Minibinder designs against a Nudix hydrolase domain-containing protein

The target was a Nudix hydrolase domain-containing protein from Gammaproteobacteria: MEHRIRAAGILIKDGAMLLLRVKDFSGEYWVPPGGGMEPSDHSSRACVVREFKEEAGIDVQAGELICVREFLETHTERYHAEFFYMIDSFLGTPHLENLKGLNDEGYIQSVEWVPIPQLADKRIYPTELKNKLIDLIETQHFSTHLGSYVQGQFEHINHL

The starting binder was: MDKEEQLEEIKRYLERYFNGDSDFPPPPGWLELAYEALKEFNDEEPNEEVQEYLERLEEILNR

Here is the predicted structure of the unmutated complex.
Amino acid sequence: MEHRIRAAGILIKDGAMLLLRVKDFSGEYWVPPGGGMEPSDHSSRACVVREFKEEAGIDVQAGELICVREFLETHTERYHAEFFYMIDSFLGTPHLENLKGLNDEGYIQSVEWVPIPQLADKRIYPTELKNKLIDLIETQHFSTHLGSYVQGQFEHINHL
Amino acid sequence: MDKEEQLEEIKRYLERYFNGDSDFPPPPGWLELAYEALKEFNDEEPNEEVQEYLERLEEILNR
Repeated sequence: MEHRIRAAGILIKDGAMLLLRVKDFSGEYWVPPGGGMEPSDHSSRACVVREFKEEAGIDVQAGELICVREFLETHTERYHAEFFYMIDSFLGTPHLENLKGLNDEGYIQSVEWVPIPQLADKRIYPTELKNKLIDLIETQHFSTHLGSYVQGQFEHINHL
Repeated sequence: MDKEEQLEEIKRYLERYFNGDSDFPPPPGWLELAYEALKEFNDEEPNEEVQEYLERLEEILNR
């Protein structure tokens, strides 16, 4: 079984969340900036900082760990541990120019400030961004294990 | 939508996913959607390259 650590950052400013609008053959959806850890990342926190620079073109300070999520991809037997960090501050204006020549250039369509009330109307992954993750942030219930999920028909079932 | 463009897009995303080069988890049912789309293409216009992808996906999806 292959194991992968991924990390993403939640950046909220003026009631809006910074998200990437992405597009593939399944259609359009929104995801927070993030990705898989690389050998040069010395922590999942460092991964988030690098990914924000690559995907959103800004320098960020990652804060509290909001939650961890586990996910088994049954068809590849790839097990994911997903770390979600609060972003405390940033420098610069979000842009996609750092994606030029990278594999994600055609996939990531825009970086957008999406008002939190509008999240419910969008295809967003992970879906917990629409409700549970916001709730953890508002109540400051950090370092939470969000659950363990198995890809398939009953993907919503928490195995924790 | 242009069917040939859709086919090339599916192939590109599948190759990145199989190689572990994807930075984002796929949406639920993503591989099943790819399989169904490729099967539709192959049923309309048989193609050896598409058939190879279908065979790989059948193995992965346990079909």

All structures and outcomes below were computed predictions, and none was confirmed by experiment.

Engineered into the starting binder, the loop mutation D23N loosened predicted binding. Neither version could be placed reliably on the target, so no contacts explained the loss, and the starting binder remained the parent.

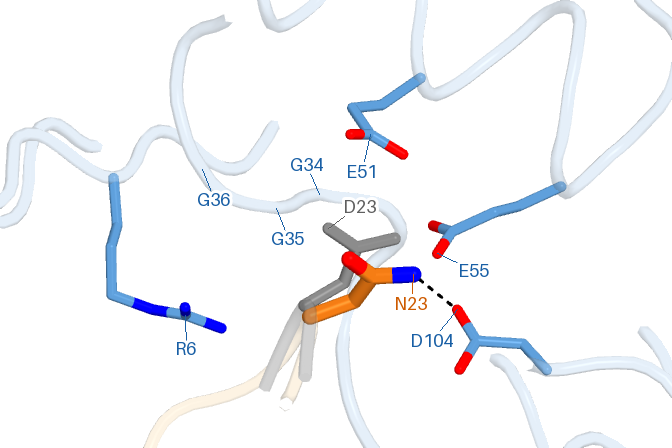
D23N is shown with the old side chain in gray, the new one in orange and target residues, including R6, E51 and E55, in blue. Here and below, any dashes link polar atoms that lie close in one sampled model; a bond that most other predictions lack is treated as absent in the text.

In the Y13N/F18L variant, the binder's predicted hold on the target was about the same. Removing these aromatic rings from helix 1 left the binding mode unresolved, and the parent was retained.

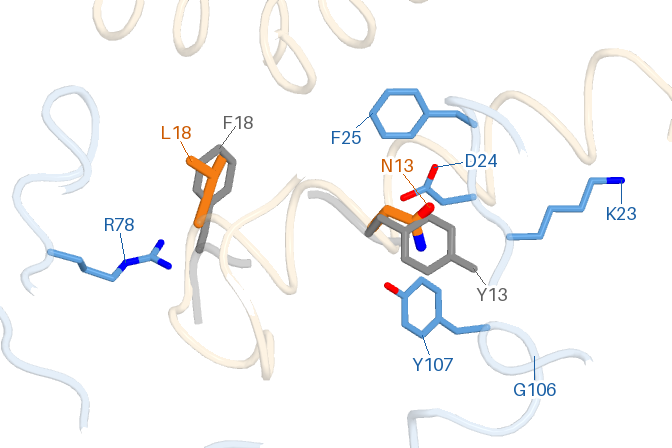
Y13N and F18L are shown with target D24, F25, R78 and Y107.

With E9F in helix 1 and F24Y in the loop, interaction with the target was predicted to be disfavoured. There was still no dependable model of the complex to say why, and both were dropped.

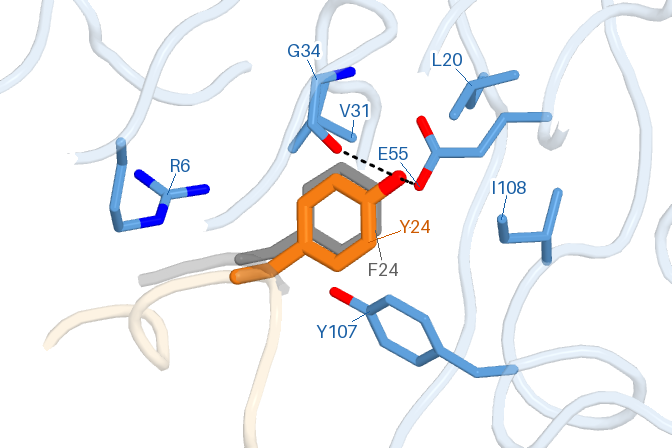
F24Y is shown with target R6, V31, E55 and Y107.

Introducing D21L in the loop and I60W in helix 3 loosened modelled binding. The added hydrophobic surface did not settle the binder into a definite position, and neither mutation was kept.

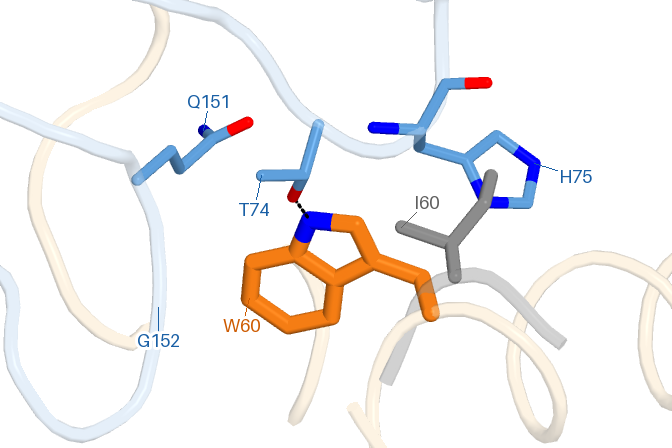
I60W is shown near target T74 and H75, with the old binder laid onto the new pose.

In the D21E/S22R variant, the predicted hold was stronger, and this design became the parent. The binder now took up a defined position, with its loop residue R22 hydrogen bonding to target Y29 and, through its backbone, to target R6. Binder E21 made no lasting contact. Arginine's longer reach may have helped, but the mutations were not tested separately.

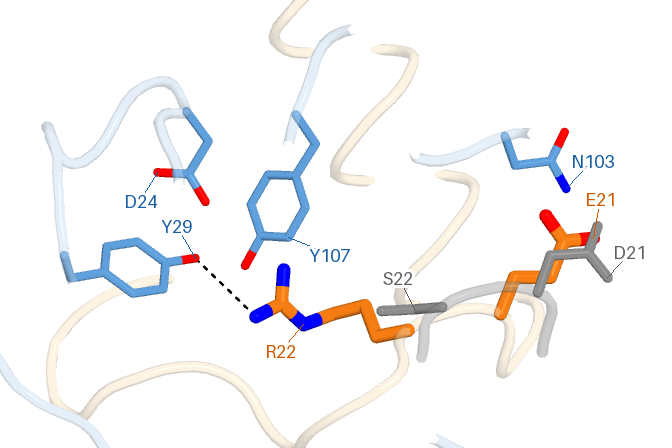
S22R and D21E are shown with target D24, Y29, N103 and Y107.

With W30K and A34Y, the computed interaction was strongly disfavoured, and the pair was discarded. In the parent, both helix 2 residues lay against target F25, and W30 hydrogen bonded to target D24. The variant had no reliable placement. Losing the indole, crowding position 34, or both could have been responsible.

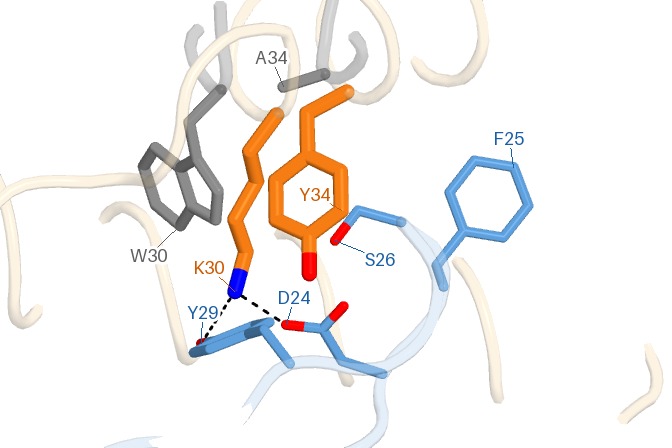
W30K and A34Y are shown with target D24, F25, S26 and Y29.

Engineered into the parent, N19F and G20N roughly preserved predicted binding and were not adopted. Binder position 19, in helix 1, only grazed the target either way. Loop residue N20 kept glycine's backbone hydrogen bond to target R4 and added packing against target R4 and R78. Elsewhere, binder Y17 gained a hydrogen bond to target E73 while binder R16 lost contact with target N103, so gains and losses may have cancelled.

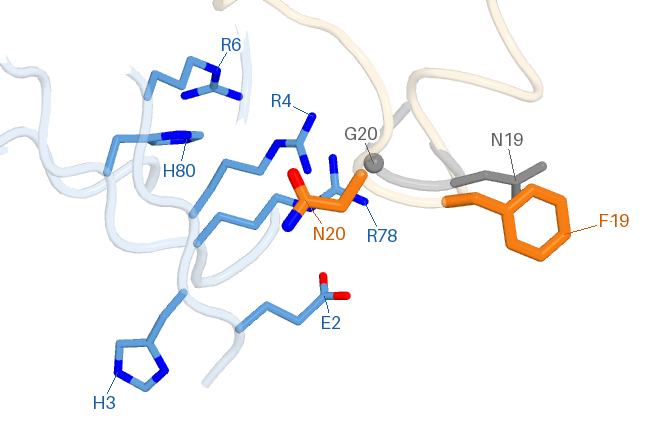
G20N and N19F are shown with target R4, R6 and R78.

In the W30Y/L33R variant, the modelled hold was far weaker, so the parent stayed. Binder W30 had engaged target D24 and F25, and binder L33 had rested on target S26, but the new complex was poorly defined. A smaller ring or a new charge may have suited this face of helix 2 badly.

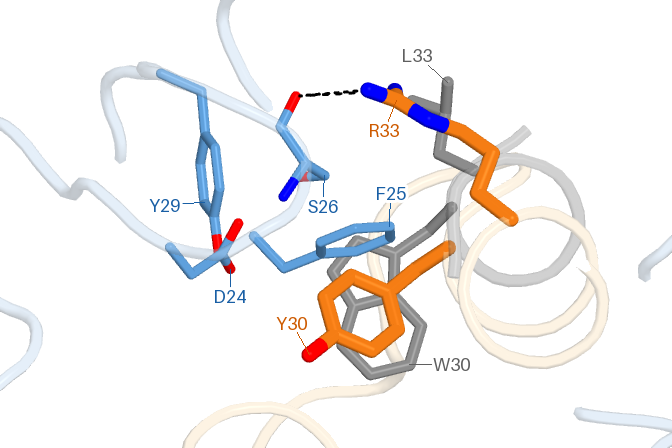
W30Y and L33R are shown with target D24, F25 and S26.

With Y13A and W30L, interaction was predicted to be heavily disfavoured, and both were rejected. Binder Y13 had hydrogen bonded to the backbone of target K23 and lain against target D24, F25 and Y107. The design removed two aromatic partners of target F25 at once, which may explain why it no longer docked convincingly.

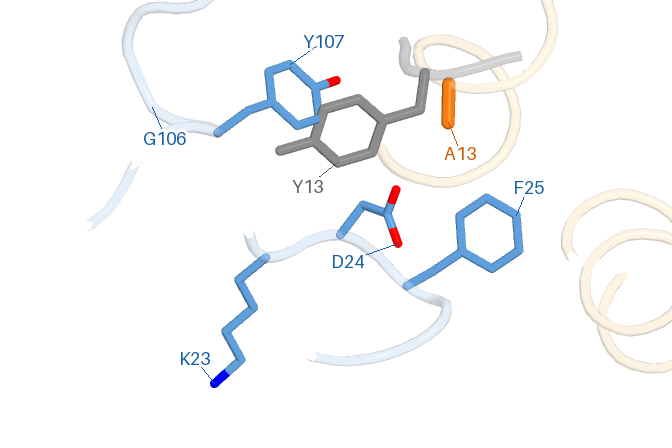
Y13A is shown with target K23, D24, F25 and Y107.

Adding Y17E and D23N to the parent greatly loosened predicted binding, and neither was carried forward. Binder Y17, in helix 1, had contacted target T76, R78 and Q151, while binder D23 had touched target R6 and G35 near the acidic E51, E55 and D104. The variant's position was too uncertain to trace the loss to either mutation.

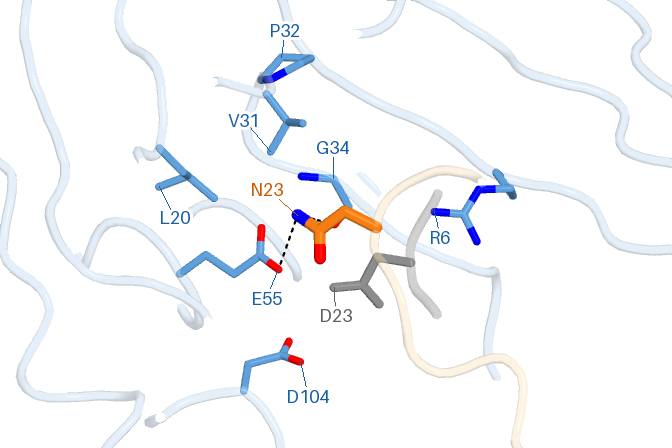
D23N is shown with target R6, G34, E55 and D104.

In the Y13D variant, the computed hold was stronger, making it the new parent. Binder D13 still packed against target D24 and F25, but hydrogen bonded to the backbone of F25 instead of K23. Binder E9 also reached target F25, and binder R22 gained a hydrogen bond to target Y107. A short hydrogen bond acceptor seemingly fitted well enough to outweigh the like charge of target D24.

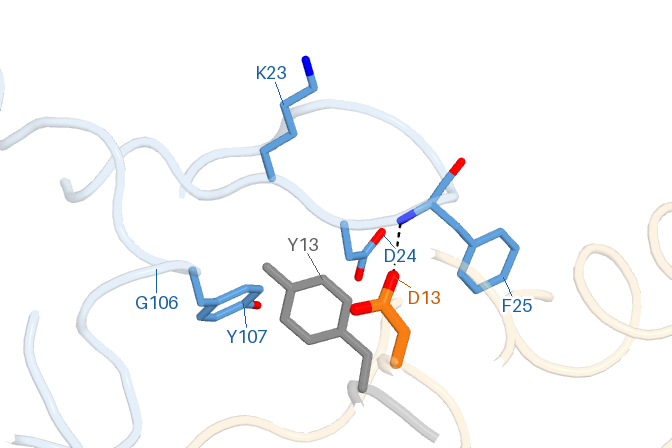
Y13D is shown with target K23, D24, F25 and Y107.

With D13R and D23H, the modelled interaction was disfavoured, and the parent stood. Binder R13 lay against target F25 and Y107 but lacked the hydrogen bond to the F25 backbone, while binder H23 added one to the backbone of target G34. Binder E9 and W30 each lost some packing. Relieving charge repulsion at both sites apparently did not offset these losses.

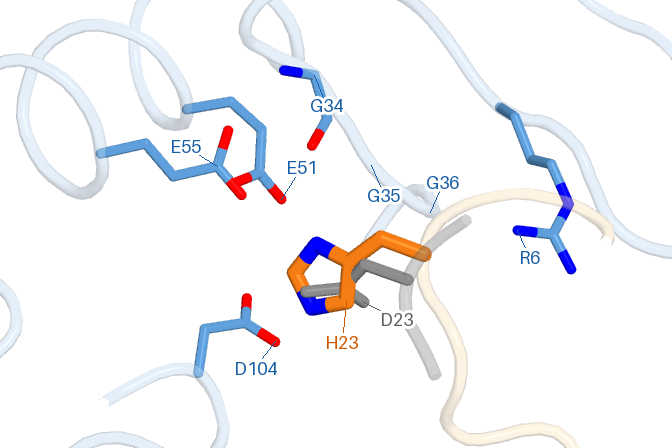
D23H is shown with target R6, G34, G35, E51 and E55.

Engineered into the parent, A34L sharply loosened predicted binding and was dropped. The leucine still touched target F25, as binder A37 now did, but binder D13 and W30 no longer packed against that ring. The larger side chain on helix 2 probably kept it from its former partners.

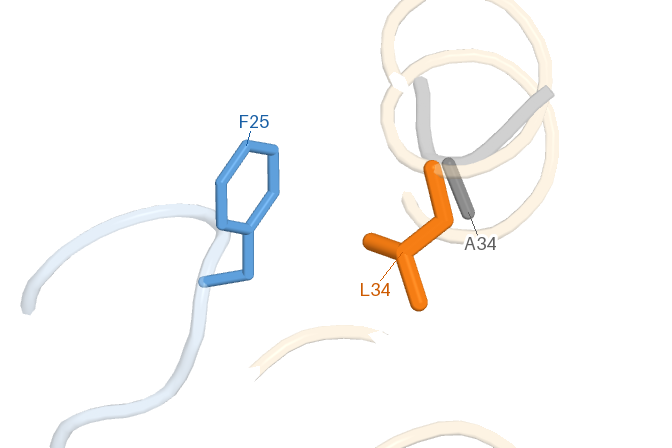
A34L is shown with target F25.

In the I10L/I60T variant, the expected hold was essentially unchanged, and the parent was kept. Binder L10, in helix 1, met target F25 as isoleucine had. In helix 3, T60 stayed against target H75, adding a hydrogen bond to it and contact with target T74. Together with some shifts in the loop's proline contacts, these changes brought no net benefit.

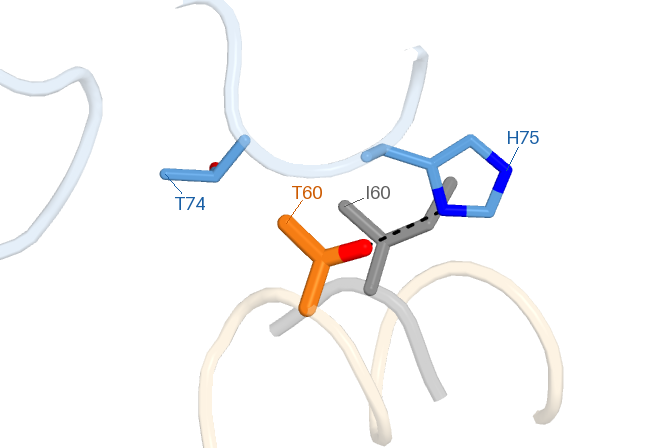
I60T is shown with target T74 and H75.

With F24H, interaction was predicted to be favoured, and the design became the parent. This loop histidine kept phenylalanine's packing against target V31, G34 and Y107, and added hydrogen bonds to target R6, E55 and the G34 backbone. A ring able to donate and accept hydrogen bonds appeared to suit this partly polar pocket.

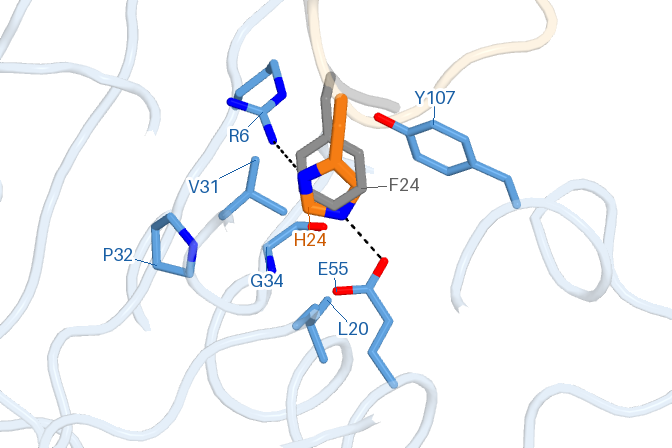
F24H is shown with target R6, V31, G34, E55 and Y107.

Introducing D23N and K39R tightened predicted binding, and both were carried forward. Binder D23 had formed a salt bridge with target R4 but sat close to target E51, E55 and D104. Neutral N23 gave up that bridge and hydrogen bonded to target E51, E55 and the G34 backbone, with its own backbone bonding to target D104 as well as R6. Binder position 39, in helix 2, had no persistent target contact before or after.

Replacing repulsion with hydrogen bonds was a plausible explanation, though K39R could not be ruled out. D23N had fared worse in the starting binder and alongside Y17E, so any benefit probably depended on the surrounding sequence.

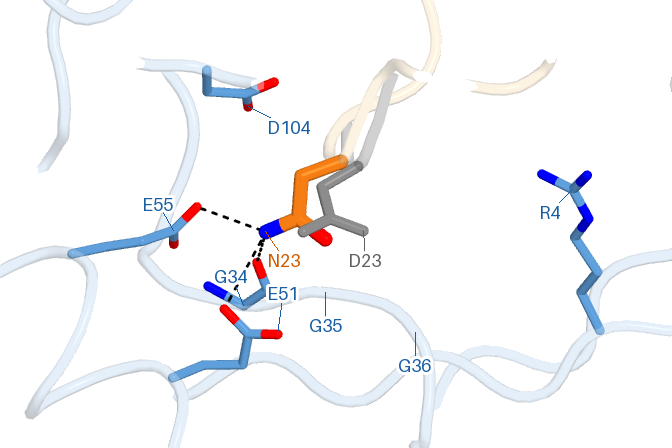
D23N is shown with target R4, G34, E51, E55 and D104.

In the D13W variant, the modelled hold was much weaker, and the mutation was rejected. Tryptophan lay against target D24, F25 and Y107 but lost aspartate's hydrogen bonds to Y107 and the F25 backbone. Binder R16 also came away from target Y107, and binder N23 lost its bond to target D104. As with tyrosine here, bulk seemed a poor substitute for well-placed polar contacts.

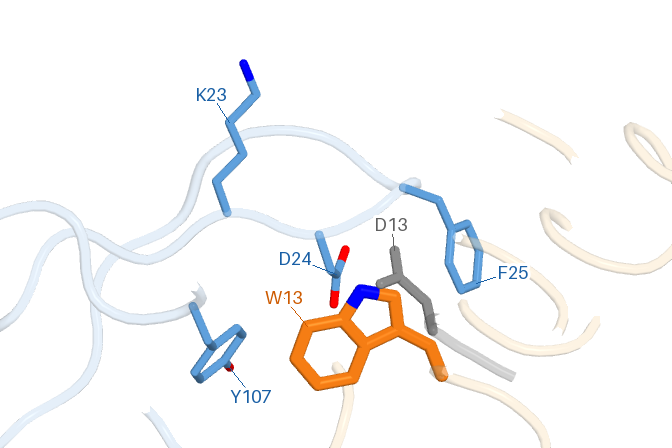
D13W is shown with target D24, F25 and Y107.

With H24E, the computed interaction was disfavoured, so histidine stayed. Binder E24 still touched target V31 and hydrogen bonded to target Y107, but lost the bonds to target E55 and the G34 backbone. A carboxylate normally cannot donate hydrogen bonds, which probably made it a poor partner for those acceptors.

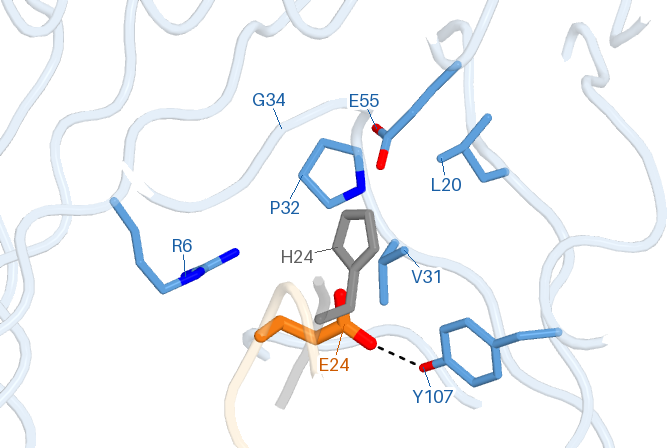
H24E is shown with target V31, G34, E55 and Y107.

Engineered into the parent, I10Y and R22F greatly loosened predicted binding and were not kept. Binder F22 lay against target Y107, giving up arginine's salt bridge to target D24 and hydrogen bond to target Y29. Binder Y10 still met target F25, but binder E9 lost its packing there and binder D13 its bond to the F25 backbone. Lost polar contacts and crowding along helix 1 may both have contributed.

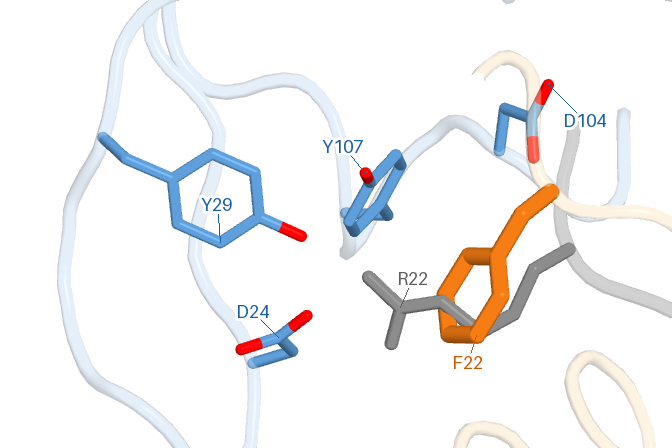
R22F is shown with target D24, Y29, D104 and Y107.

The best design carried Y13D, D21E, S22R, D23N, F24H and K39R. It had a confidently modelled interface and was predicted to bind far better than the starting binder.

Its sequence was: MDKEEQLEEIKRDLERYFNGERNHPPPPGWLELAYEALREFNDEEPNEEVQEYLERLEEILNR

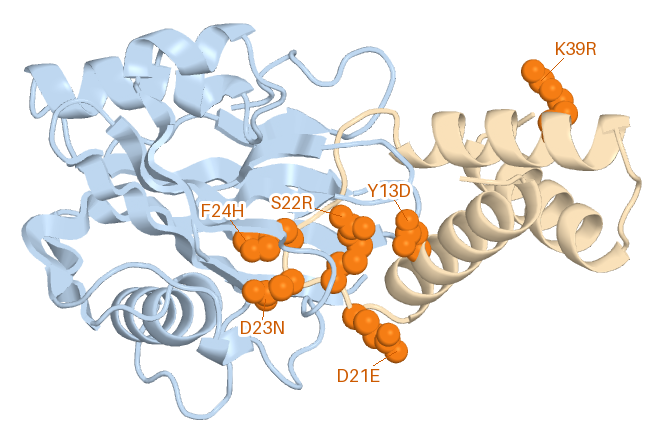
The whole final complex is shown with the target in pale blue, the binder in pale orange and the side chains that differ from the start as orange spheres.

Overall, the predictions favoured a polar binder loop: arginine at 22 to reach target D24 and Y29, a neutral amide at 23 beside target E51, E55 and D104, and histidine at 24 to pack against target V31 while hydrogen bonding to G34 and E55. Of these, only the histidine's benefit was isolated. They also favoured a close fit around target F25, made by binder E9, I10, D13, W30, L33 and A34, with a short hydrogen bond acceptor at 13 and a small side chain at 34. Binder R12 and R16 added polar contacts around target N103, D104 and Y107, and the loop prolines supplied packing.

The predictions argued against large side chains at binder positions 13 and 34 and an acid at 24. Every design that replaced W30 fared far worse, although each carried a second mutation. Extra contacts at binder positions 20 and 60 brought no predicted gain in the pairs tried.